# Fitting a minibinder to a YugN-like protein

The binder covers a patch of strands, loops and flanking helices on a YugN-like family protein from Aneurinibacillus, a surface that mixes nonpolar side chains with charged groups and exposed backbone.

Target sequence: MKIVETNLIGQEFSFDLVDTVLHDIGFNRGGMFDYDWAAYDYPLMTSKIGDYVYLRIFTRATSGEIERSNCMVKVTDVMISGAKYHEGLDFNKEIEKRYVDRSREILNEVAQHLKMDKIEINIRDASAEECQARSGVRPVF

Starting binder, 67 residues: MRVEDAKTIEELYDLYRKRLRRARSKEEVRRVFEEHKDAFERLAKEEGMYIHLVFFYNLFEIKLGRL

Computed backbone of the complex, before any changes:
């Protein structure tokens, strides 16, 4: 897993704006939400053996509820992670530089569509503790 | 780039998401979806990679329902 340090984190938006923008860019939320949080995945890589790599943007409601009118959300985490299609998260998966570079490109598009002046992006390896803290939401297809 | 020029499902997904984003009517959304469907199904089968195919259908339904 890689952590994306970015000024997108901590910014507040309407849920309707974030949901629209992220789907327009190519993220999928699916069933990755509850009343107070939503996760969005962009598919970076898949393979014949069921491995995949995704870019995740995680949000939490700051007012209202996810999928309700007038909901406001905050971006809380941005990460690049591996998973196996039927086995769940794979924090030990090595993430190739091309997918790190692709994630920067996608995040620049997100920033542009959210009308941010400039996105700052620093990508680093996650600690074991950081991986554990993010294990609660599995990719949904 | 044209649909037939995409060599990988990743390239096809990049093309599709950009074209779908620009669609302004339900008819345009359906046209973009149909133009890419055979290529997505072929590349997913050839590569054994079904995640992008699932996202292809999901983005279509989301965009269609929003318009």
């Amino acid at each position: 897993m890689k952590i994306v340090e970015t000024n997108l984190i901590g910014q507040e938006f309407s849920f309707d704006l974030v949901d629209t923008v992220l789907h327009d860019i190519g993220f999928n939320r699916g069933g990755m939400f509850d009343y107070d949080w939503a996760a969005y995945d962009y598919p970076l890589m898949t393979s014949k053996i069921g491995d995949y790599v995704y870019l995740r943007i995680f949000t939490r409601a700051t007012s209202g509820e996810i999928e309700r009118s007038n909901c406001m959300v905050k971006v809380t985490d941005v990460m690049i992670s591996g998973a196996k299609y039927h086995e769940g998260l794979d924090f030990n998966k090595e993430i190739e530089k091309r997918y790190v570079d692709r994630s920067r490109e996608i995040l620049n598009e997100v920033a542009q569509h959210l009308k941010m002046d400039k996105i700052e992006i620093n990508i680093r390896d996650a600690s074991a503790e950081e991986c554990q803290a993010r294990s609660g939401v599995r990719p949904v297809f | 780039m044209r649909v037939e020029d995409a060599k990988t499902i990743e390239e096809l997904y990049d093309l599709y998401r950009k074209r779908l984003r620009r669609a302004r009517s339900k008819e345009e959304v359906r046209r973009v979806f149909e133009e890419h469907k055979d290529a997505f199904e072929r590349l997913a089968k050839e590569e054994g990679m079904y995640i992008h195919l699932v996202f292809f259908y999901n983005l279509f339904e989301i965009k269609l329902g929003r318009l």

Every structure and binding outcome here comes from computation, not experiment. Edited residues always belong to the binder, and each variant is compared with the baseline, the best design so far.

## Variant 1

Problem: What does asparagine in place of Glu10, in helix 1, do?

Solution: Predicted binding is reduced. Glu10 only grazes target Leu44, Met45, Thr46 and Tyr99, yet the variant has no reliable pose. The lost charge may matter, but these contacts do not show why.

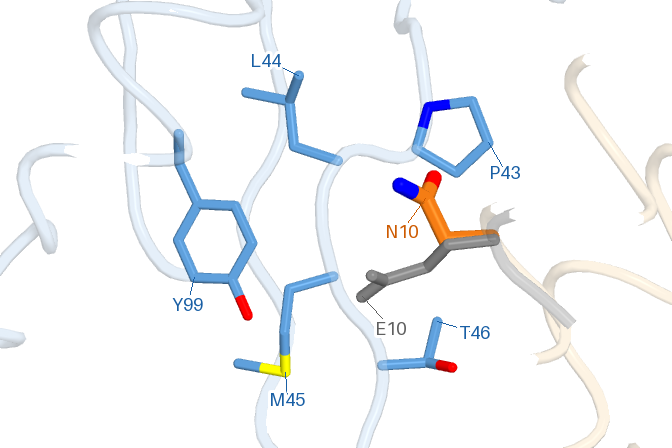
Asparagine (orange) in place of Glu10 (gray), with target Leu44, Met45 and Tyr99 (blue). Only one of the repeated predictions is pictured each time, with dashes for its possible hydrogen bonds; the text counts only contacts that most of the models share.

## Variant 2

Problem: How does tyrosine in place of Phe55, in helix 3, fare?

Solution: Predicted binding is essentially unchanged, and Phe55 stays. Phenylalanine rests against target Asn28 and Pro43, while tyrosine brushes target Asn28, Asp41 and Tyr54, its hydroxyl apparently adding little.

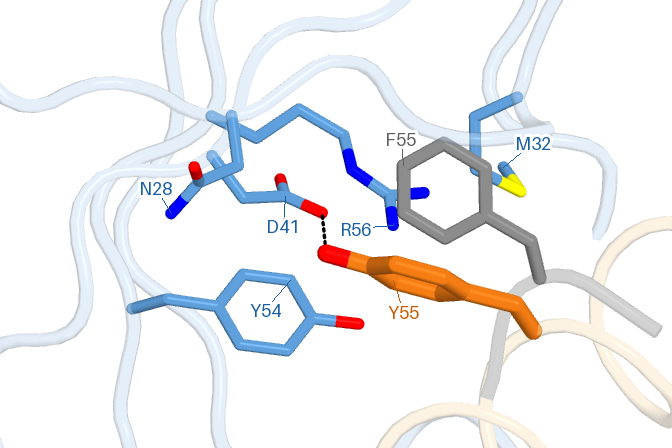
Tyrosine in place of Phe55, with target Asn28, Asp41 and Tyr54.

## Variant 3

Problem: What follows from isoleucine in place of loop residue Gly48, with leucines in place of Ile51 and His52 in helix 3?

Solution: The combination is computed to be unfavorable. Originally, Ile51 meets target Thr46 and Phe141, and His52 hydrogen-bonds to the backbone of target Pro43. The variant's placement is uncertain, and no single edit can be blamed.

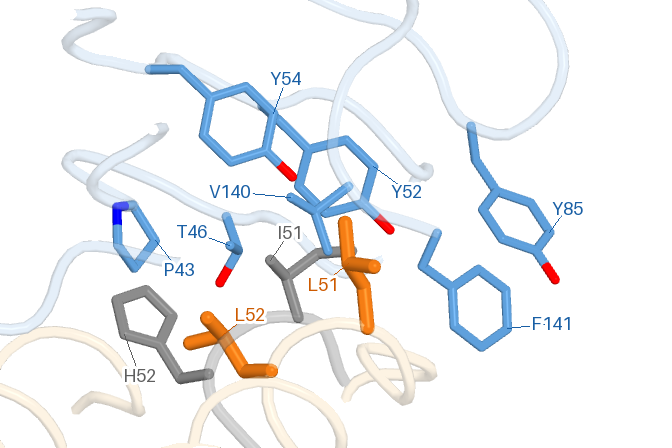
Leucines in place of Ile51 and His52, with target Pro43, Thr46 and Phe141.

## Variant 4

Problem: What about valine in place of Glu10, tyrosine in place of Arg17 and glycine in place of Phe55?

Solution: Predicted binding is greatly reduced, with no dependable pose. The edits remove both Arg17's salt bridge from helix 1 to target Glu109 and Phe55's ring against target Pro43; either loss could contribute.

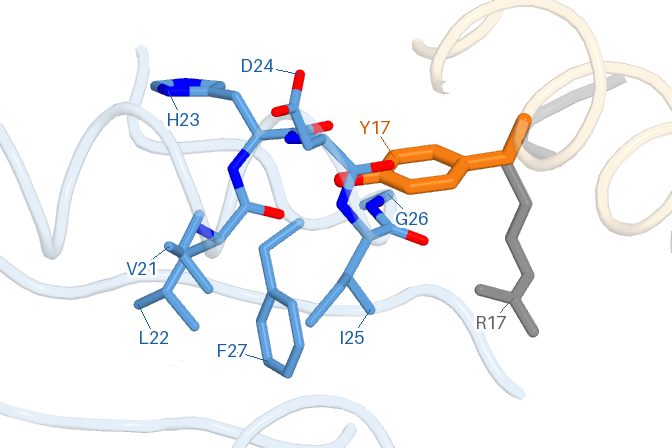
Tyrosine in place of Arg17, overlaid near target Ile25 and Gly26.

## Variant 5

Problem: What does isoleucine in place of His52 do?

Solution: Predicted binding is improved, and Ile52 joins the baseline. It gives up the backbone hydrogen bond to target Pro43 but still lies against that residue, while binder Phe55 gains contact with target Tyr54. A nonpolar fit to the proline seems worth more than the bond.

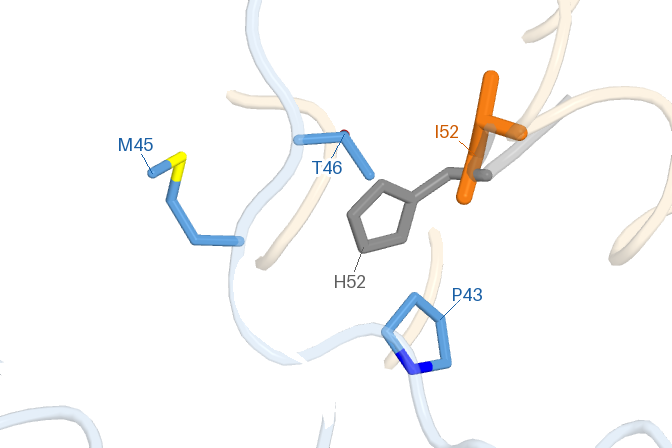
Isoleucine in place of His52, with target Pro43, Met45 and Thr46.

## Variant 6

Problem: How does aspartate in place of Glu10 compare?

Solution: Predicted binding is sharply reduced. Both acids merely skim target Leu44, Met45 and Tyr99, so the contacts leave this unexplained. Aspartate keeps the charge but is one carbon shorter, suggesting that reach matters.

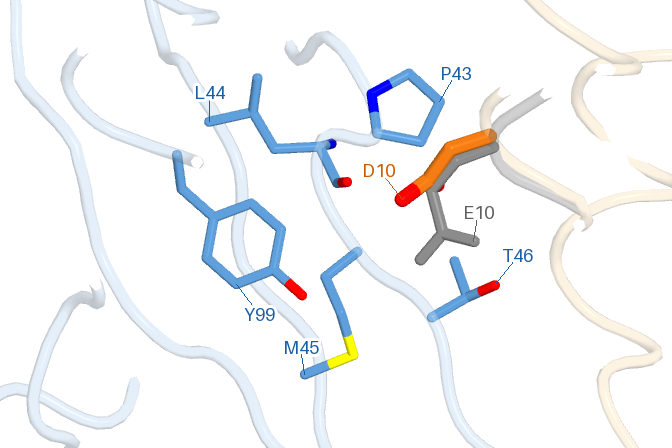
Aspartate in place of Glu10, with target Leu44, Met45 and Tyr99.

## Variant 7

Problem: What comes of phenylalanine in place of Tyr13, aspartate in place of Met49 and methionine in place of Ile51?

Solution: The set is computed to be strongly unfavorable, and no clear pose emerges. Phenylalanine lacks the hydroxyl linking Tyr13 to the backbone of target Gly26. Aspartate brings charge where Met49 meets target Thr46 and Ser47, and flexible methionine replaces a branched contact with target Tyr52 and Phe141. Their effects cannot be separated.

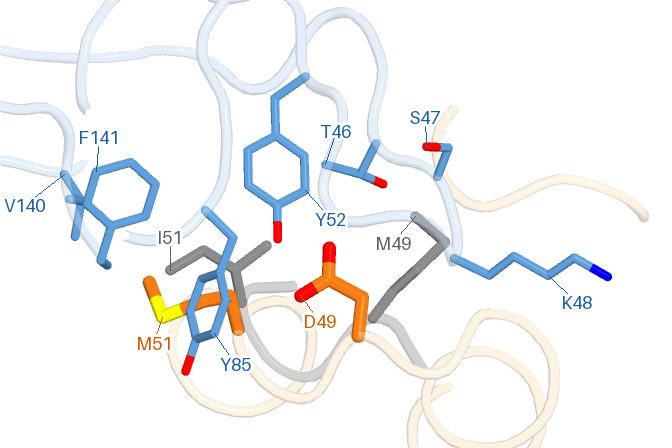
Aspartate and methionine in place of Met49 and Ile51, overlaid near target Ser47 and Phe141.

## Variant 8

Problem: What does tyrosine in place of Arg17 do alone?

Solution: Predicted binding is greatly reduced, leaving the pose uncertain. Despite a nearby like charge on target Arg102, Arg17 pairs with target Glu109 and hydrogen-bonds to target Tyr42 and the Ile25 backbone. A neutral ring probably cannot sustain this network.

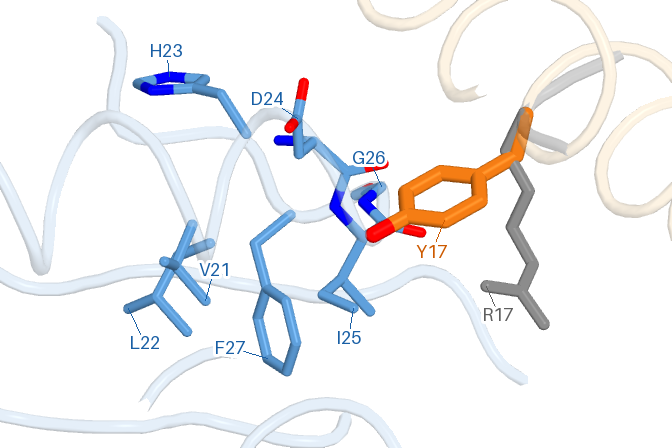
Tyrosine in place of Arg17, overlaid near target Asp24 and Ile25.

## Variant 9

Problem: How does glutamate in place of Asn58, in helix 3, fare?

Solution: It is computed to be highly unfavorable, with no trustworthy placement. Asn58 touches and hydrogen-bonds to target Asn28. Glutamate is longer, charged and unable to donate a hydrogen bond, which may spoil that pairing.

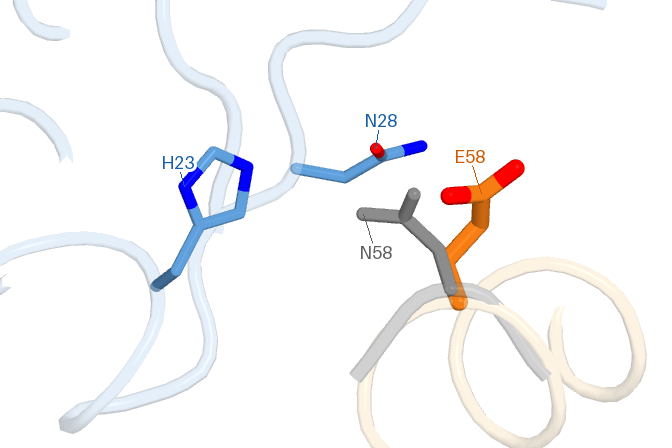
Glutamate in place of Asn58, with target His23 and Asn28.

## Variant 10

Problem: What about arginine in place of Glu10, asparagine in place of Arg17 and glycine in place of Ile52?

Solution: Predicted binding is steeply reduced, and the pose is unresolved. Charge reversal at position 10, loss of the bridge to target Glu109 and removal of a side chain covering target Pro43 are all plausible causes.

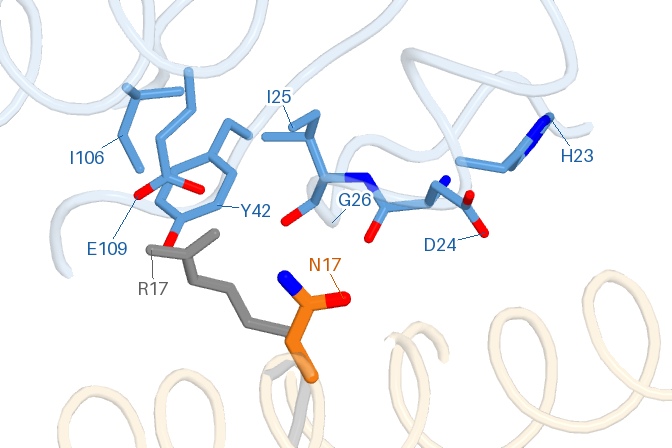
Asparagine in place of Arg17, overlaid near target Tyr42 and Glu109.

## Variant 11

Problem: What follows from tyrosine in place of Lys63, in helix 3?

Solution: Predicted binding is greatly reduced. Lys63 forms a salt bridge with target Asp24 that neutral tyrosine cannot make, which likely explains why the variant lacks a reliable pose.

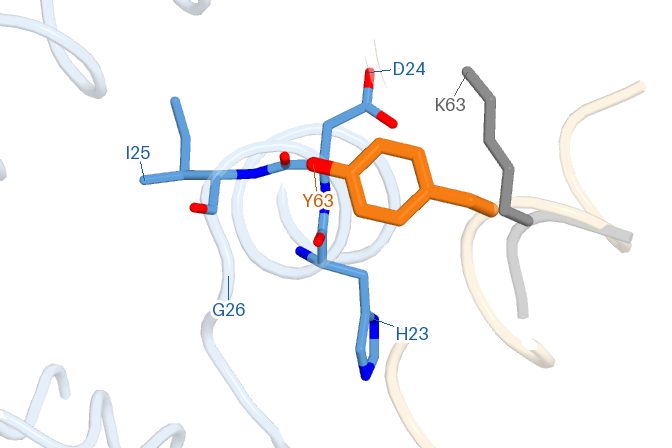
Tyrosine in place of Lys63, overlaid near target His23 and Asp24.

## Variant 12

Problem: What does alanine in place of Met49, in the loop before helix 3, do?

Solution: Predicted binding is greatly improved, and Ala49 is carried forward. Methionine contacts target Thr46 and Ser47; alanine keeps only Ser47, while binder Val54 gains packing against target Phe141. Less bulk may let helix 3 settle better.

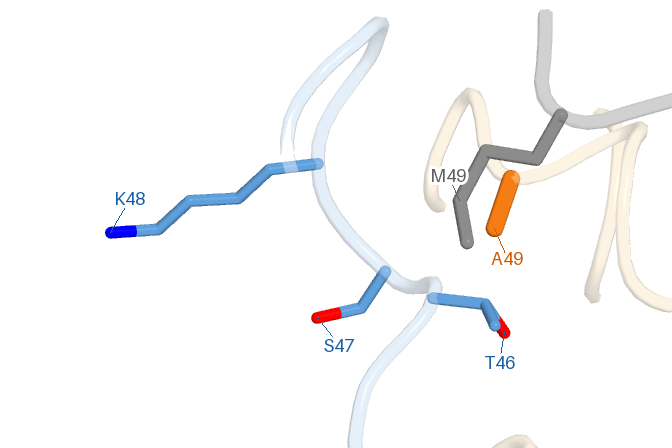
Alanine in place of Met49, with target Thr46, Ser47 and Lys48.

## Variant 13

Problem: How does helix 3 respond to tryptophan in place of Asn58, threonine in place of Ile62 and leucine in place of Arg66?

Solution: The trio is computed to be strongly unfavorable. In a different pose, Trp58 spreads from target Asn28 to Pro43 and Tyr52, position 62 leaves target His23 for Asp41, and Arg66's bonds to target Thr20 and Asp24 vanish. The new packing apparently cannot compensate.

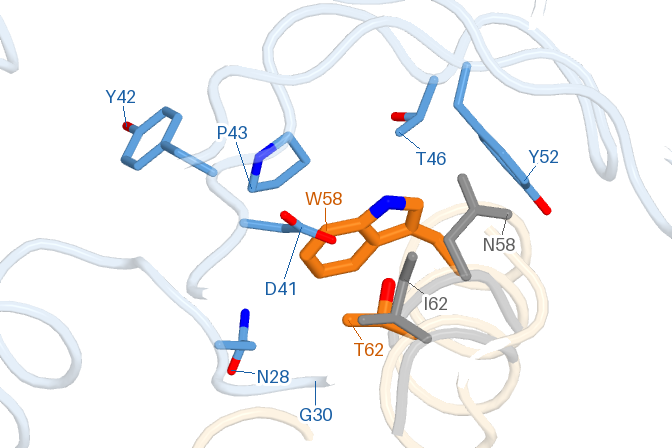
Tryptophan and threonine in place of Asn58 and Ile62, with target Asn28, Asp41 and Pro43.

## Variant 14

Problem: What comes of glycine in place of Leu59?

Solution: Predicted binding is sharply reduced, with no settled pose. Leu59 covers target Gly26, where the absent side chain leaves backbone accessible. The edit removes that cover and may also loosen helix 3.

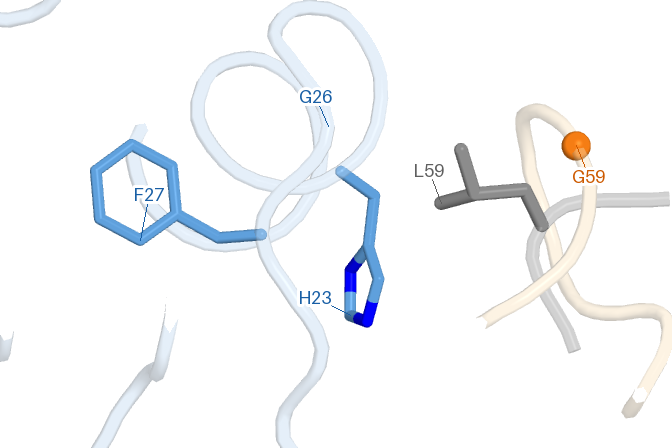
Glycine in place of Leu59, overlaid near target His23 and Gly26.

## Variant 15

Problem: What about tryptophan in place of Tyr13, arginine in place of Leu20 and aspartate in place of Val54?

Solution: Predicted binding is improved, and all three enter the baseline. Trp13 keeps the packing against target Gly26, Tyr42 and Pro43, but hydrogen-bonds to Tyr42 instead of the Gly26 backbone. Leu20 has no steady partner, whereas the longer Arg20 bonds to the backbone of target His23. Asp54, like valine, touches target Phe141.

Elsewhere, binder Ile51 gains target Tyr85, binder Ala49 loses target Ser47, and binder Arg21 loses its backbone bond to target Asp24. No edit can be credited alone.

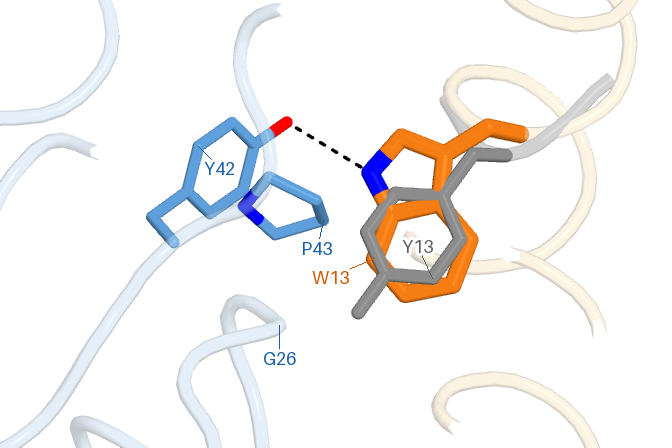
Tryptophan in place of Tyr13, with target Gly26, Tyr42 and Pro43.

## Variant 16

Problem: What follows from leucine in place of Arg20, arginine in place of Ile51 and tyrosine in place of Phe55?

Solution: Predicted binding is reduced. Arg51 and Tyr55 retain their positions' packing and add backbone hydrogen bonds to target Phe141 and Asp41, respectively. However, the bond to target His23 disappears, along with some packing against target Tyr42 and Gly26. The added polar groups may not repay the cost of shedding water.

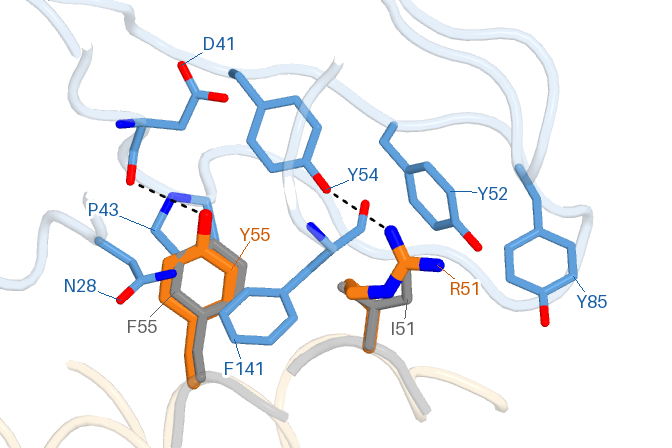
Arginine and tyrosine in place of Ile51 and Phe55, with target Asp41 and Phe141.

## Variant 17

Problem: How do alanine in place of Leu12, glycine in place of Leu59 and proline in place of Ile62 fare?

Solution: Together they are computed to be highly unfavorable. Position 12 has no lasting target contact either way. Gly59 loses target Gly26, and binder Asn58 loses its bond to target Asn28. Pro62 still meets target His23, but glycine and proline plausibly destabilize helix 3.

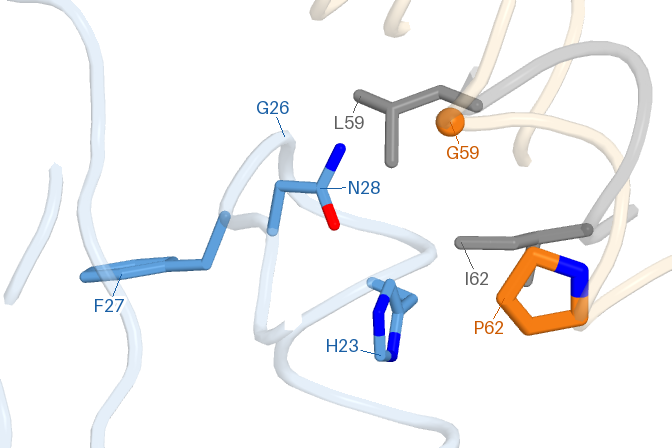
Glycine and proline in place of Leu59 and Ile62, with target His23, Gly26 and Asn28.

## Variant 18

Problem: What does tryptophan in place of Tyr50, in helix 3, do?

Solution: Predicted binding is about unchanged, probably because neither ring steadily touches the target. The baseline keeps Tyr50.

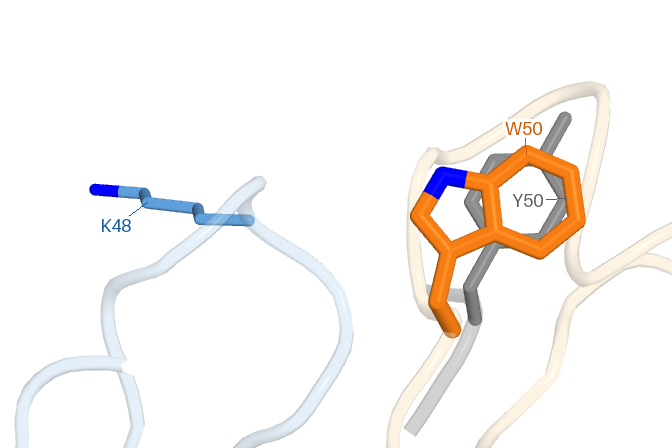
Tryptophan in place of Tyr50, with target Lys48.

## What the target wants

The best design is variant 15, carrying Trp13, Arg20, Ala49, Ile52 and Asp54. Its interface is confidently modelled, and predicted binding is greatly improved over the start.

Final sequence: MRVEDAKTIEELWDLYRKRRRRARSKEEVRRVFEEHKDAFERLAKEEGAYIILDFFYNLFEIKLGRL

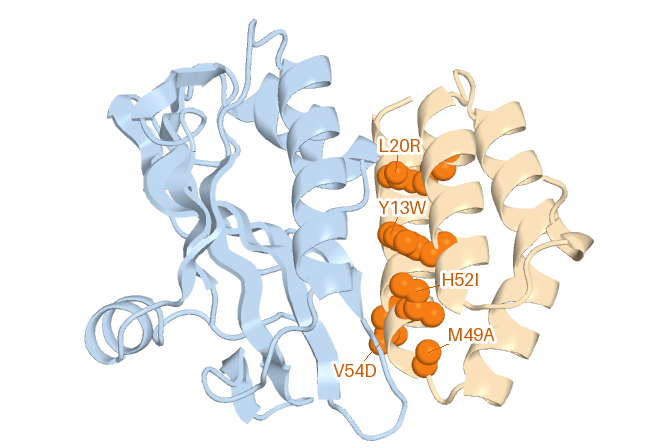
The final complex, with the target pale blue, the binder pale orange and changed side chains as orange spheres.

At the center, the predictions favor aromatic and aliphatic binder side chains: Trp13, Ile52 and Phe55 around target Pro43, Ile51 against target Tyr85 and Phe141, and Leu59 over target Gly26. They also favor a small residue at binder position 49 and a neutral amide at 58, facing target Asn28.

Around this center, they favor complementary charges. Binder Arg17 and Arg21 pair with target Glu109, binder Lys63 with target Asp24, and binder Arg66 with target Asp16 and Asp19. Binder Glu10 and Asp14 reach target Arg98 and Arg102, respectively, which may explain why length matters at position 10.

The predictions argue against neutralizing Arg17 or Lys63, shortening Glu10, putting glycine or proline on helix 3's contact face, and trading packing for extra hydrogen bonds.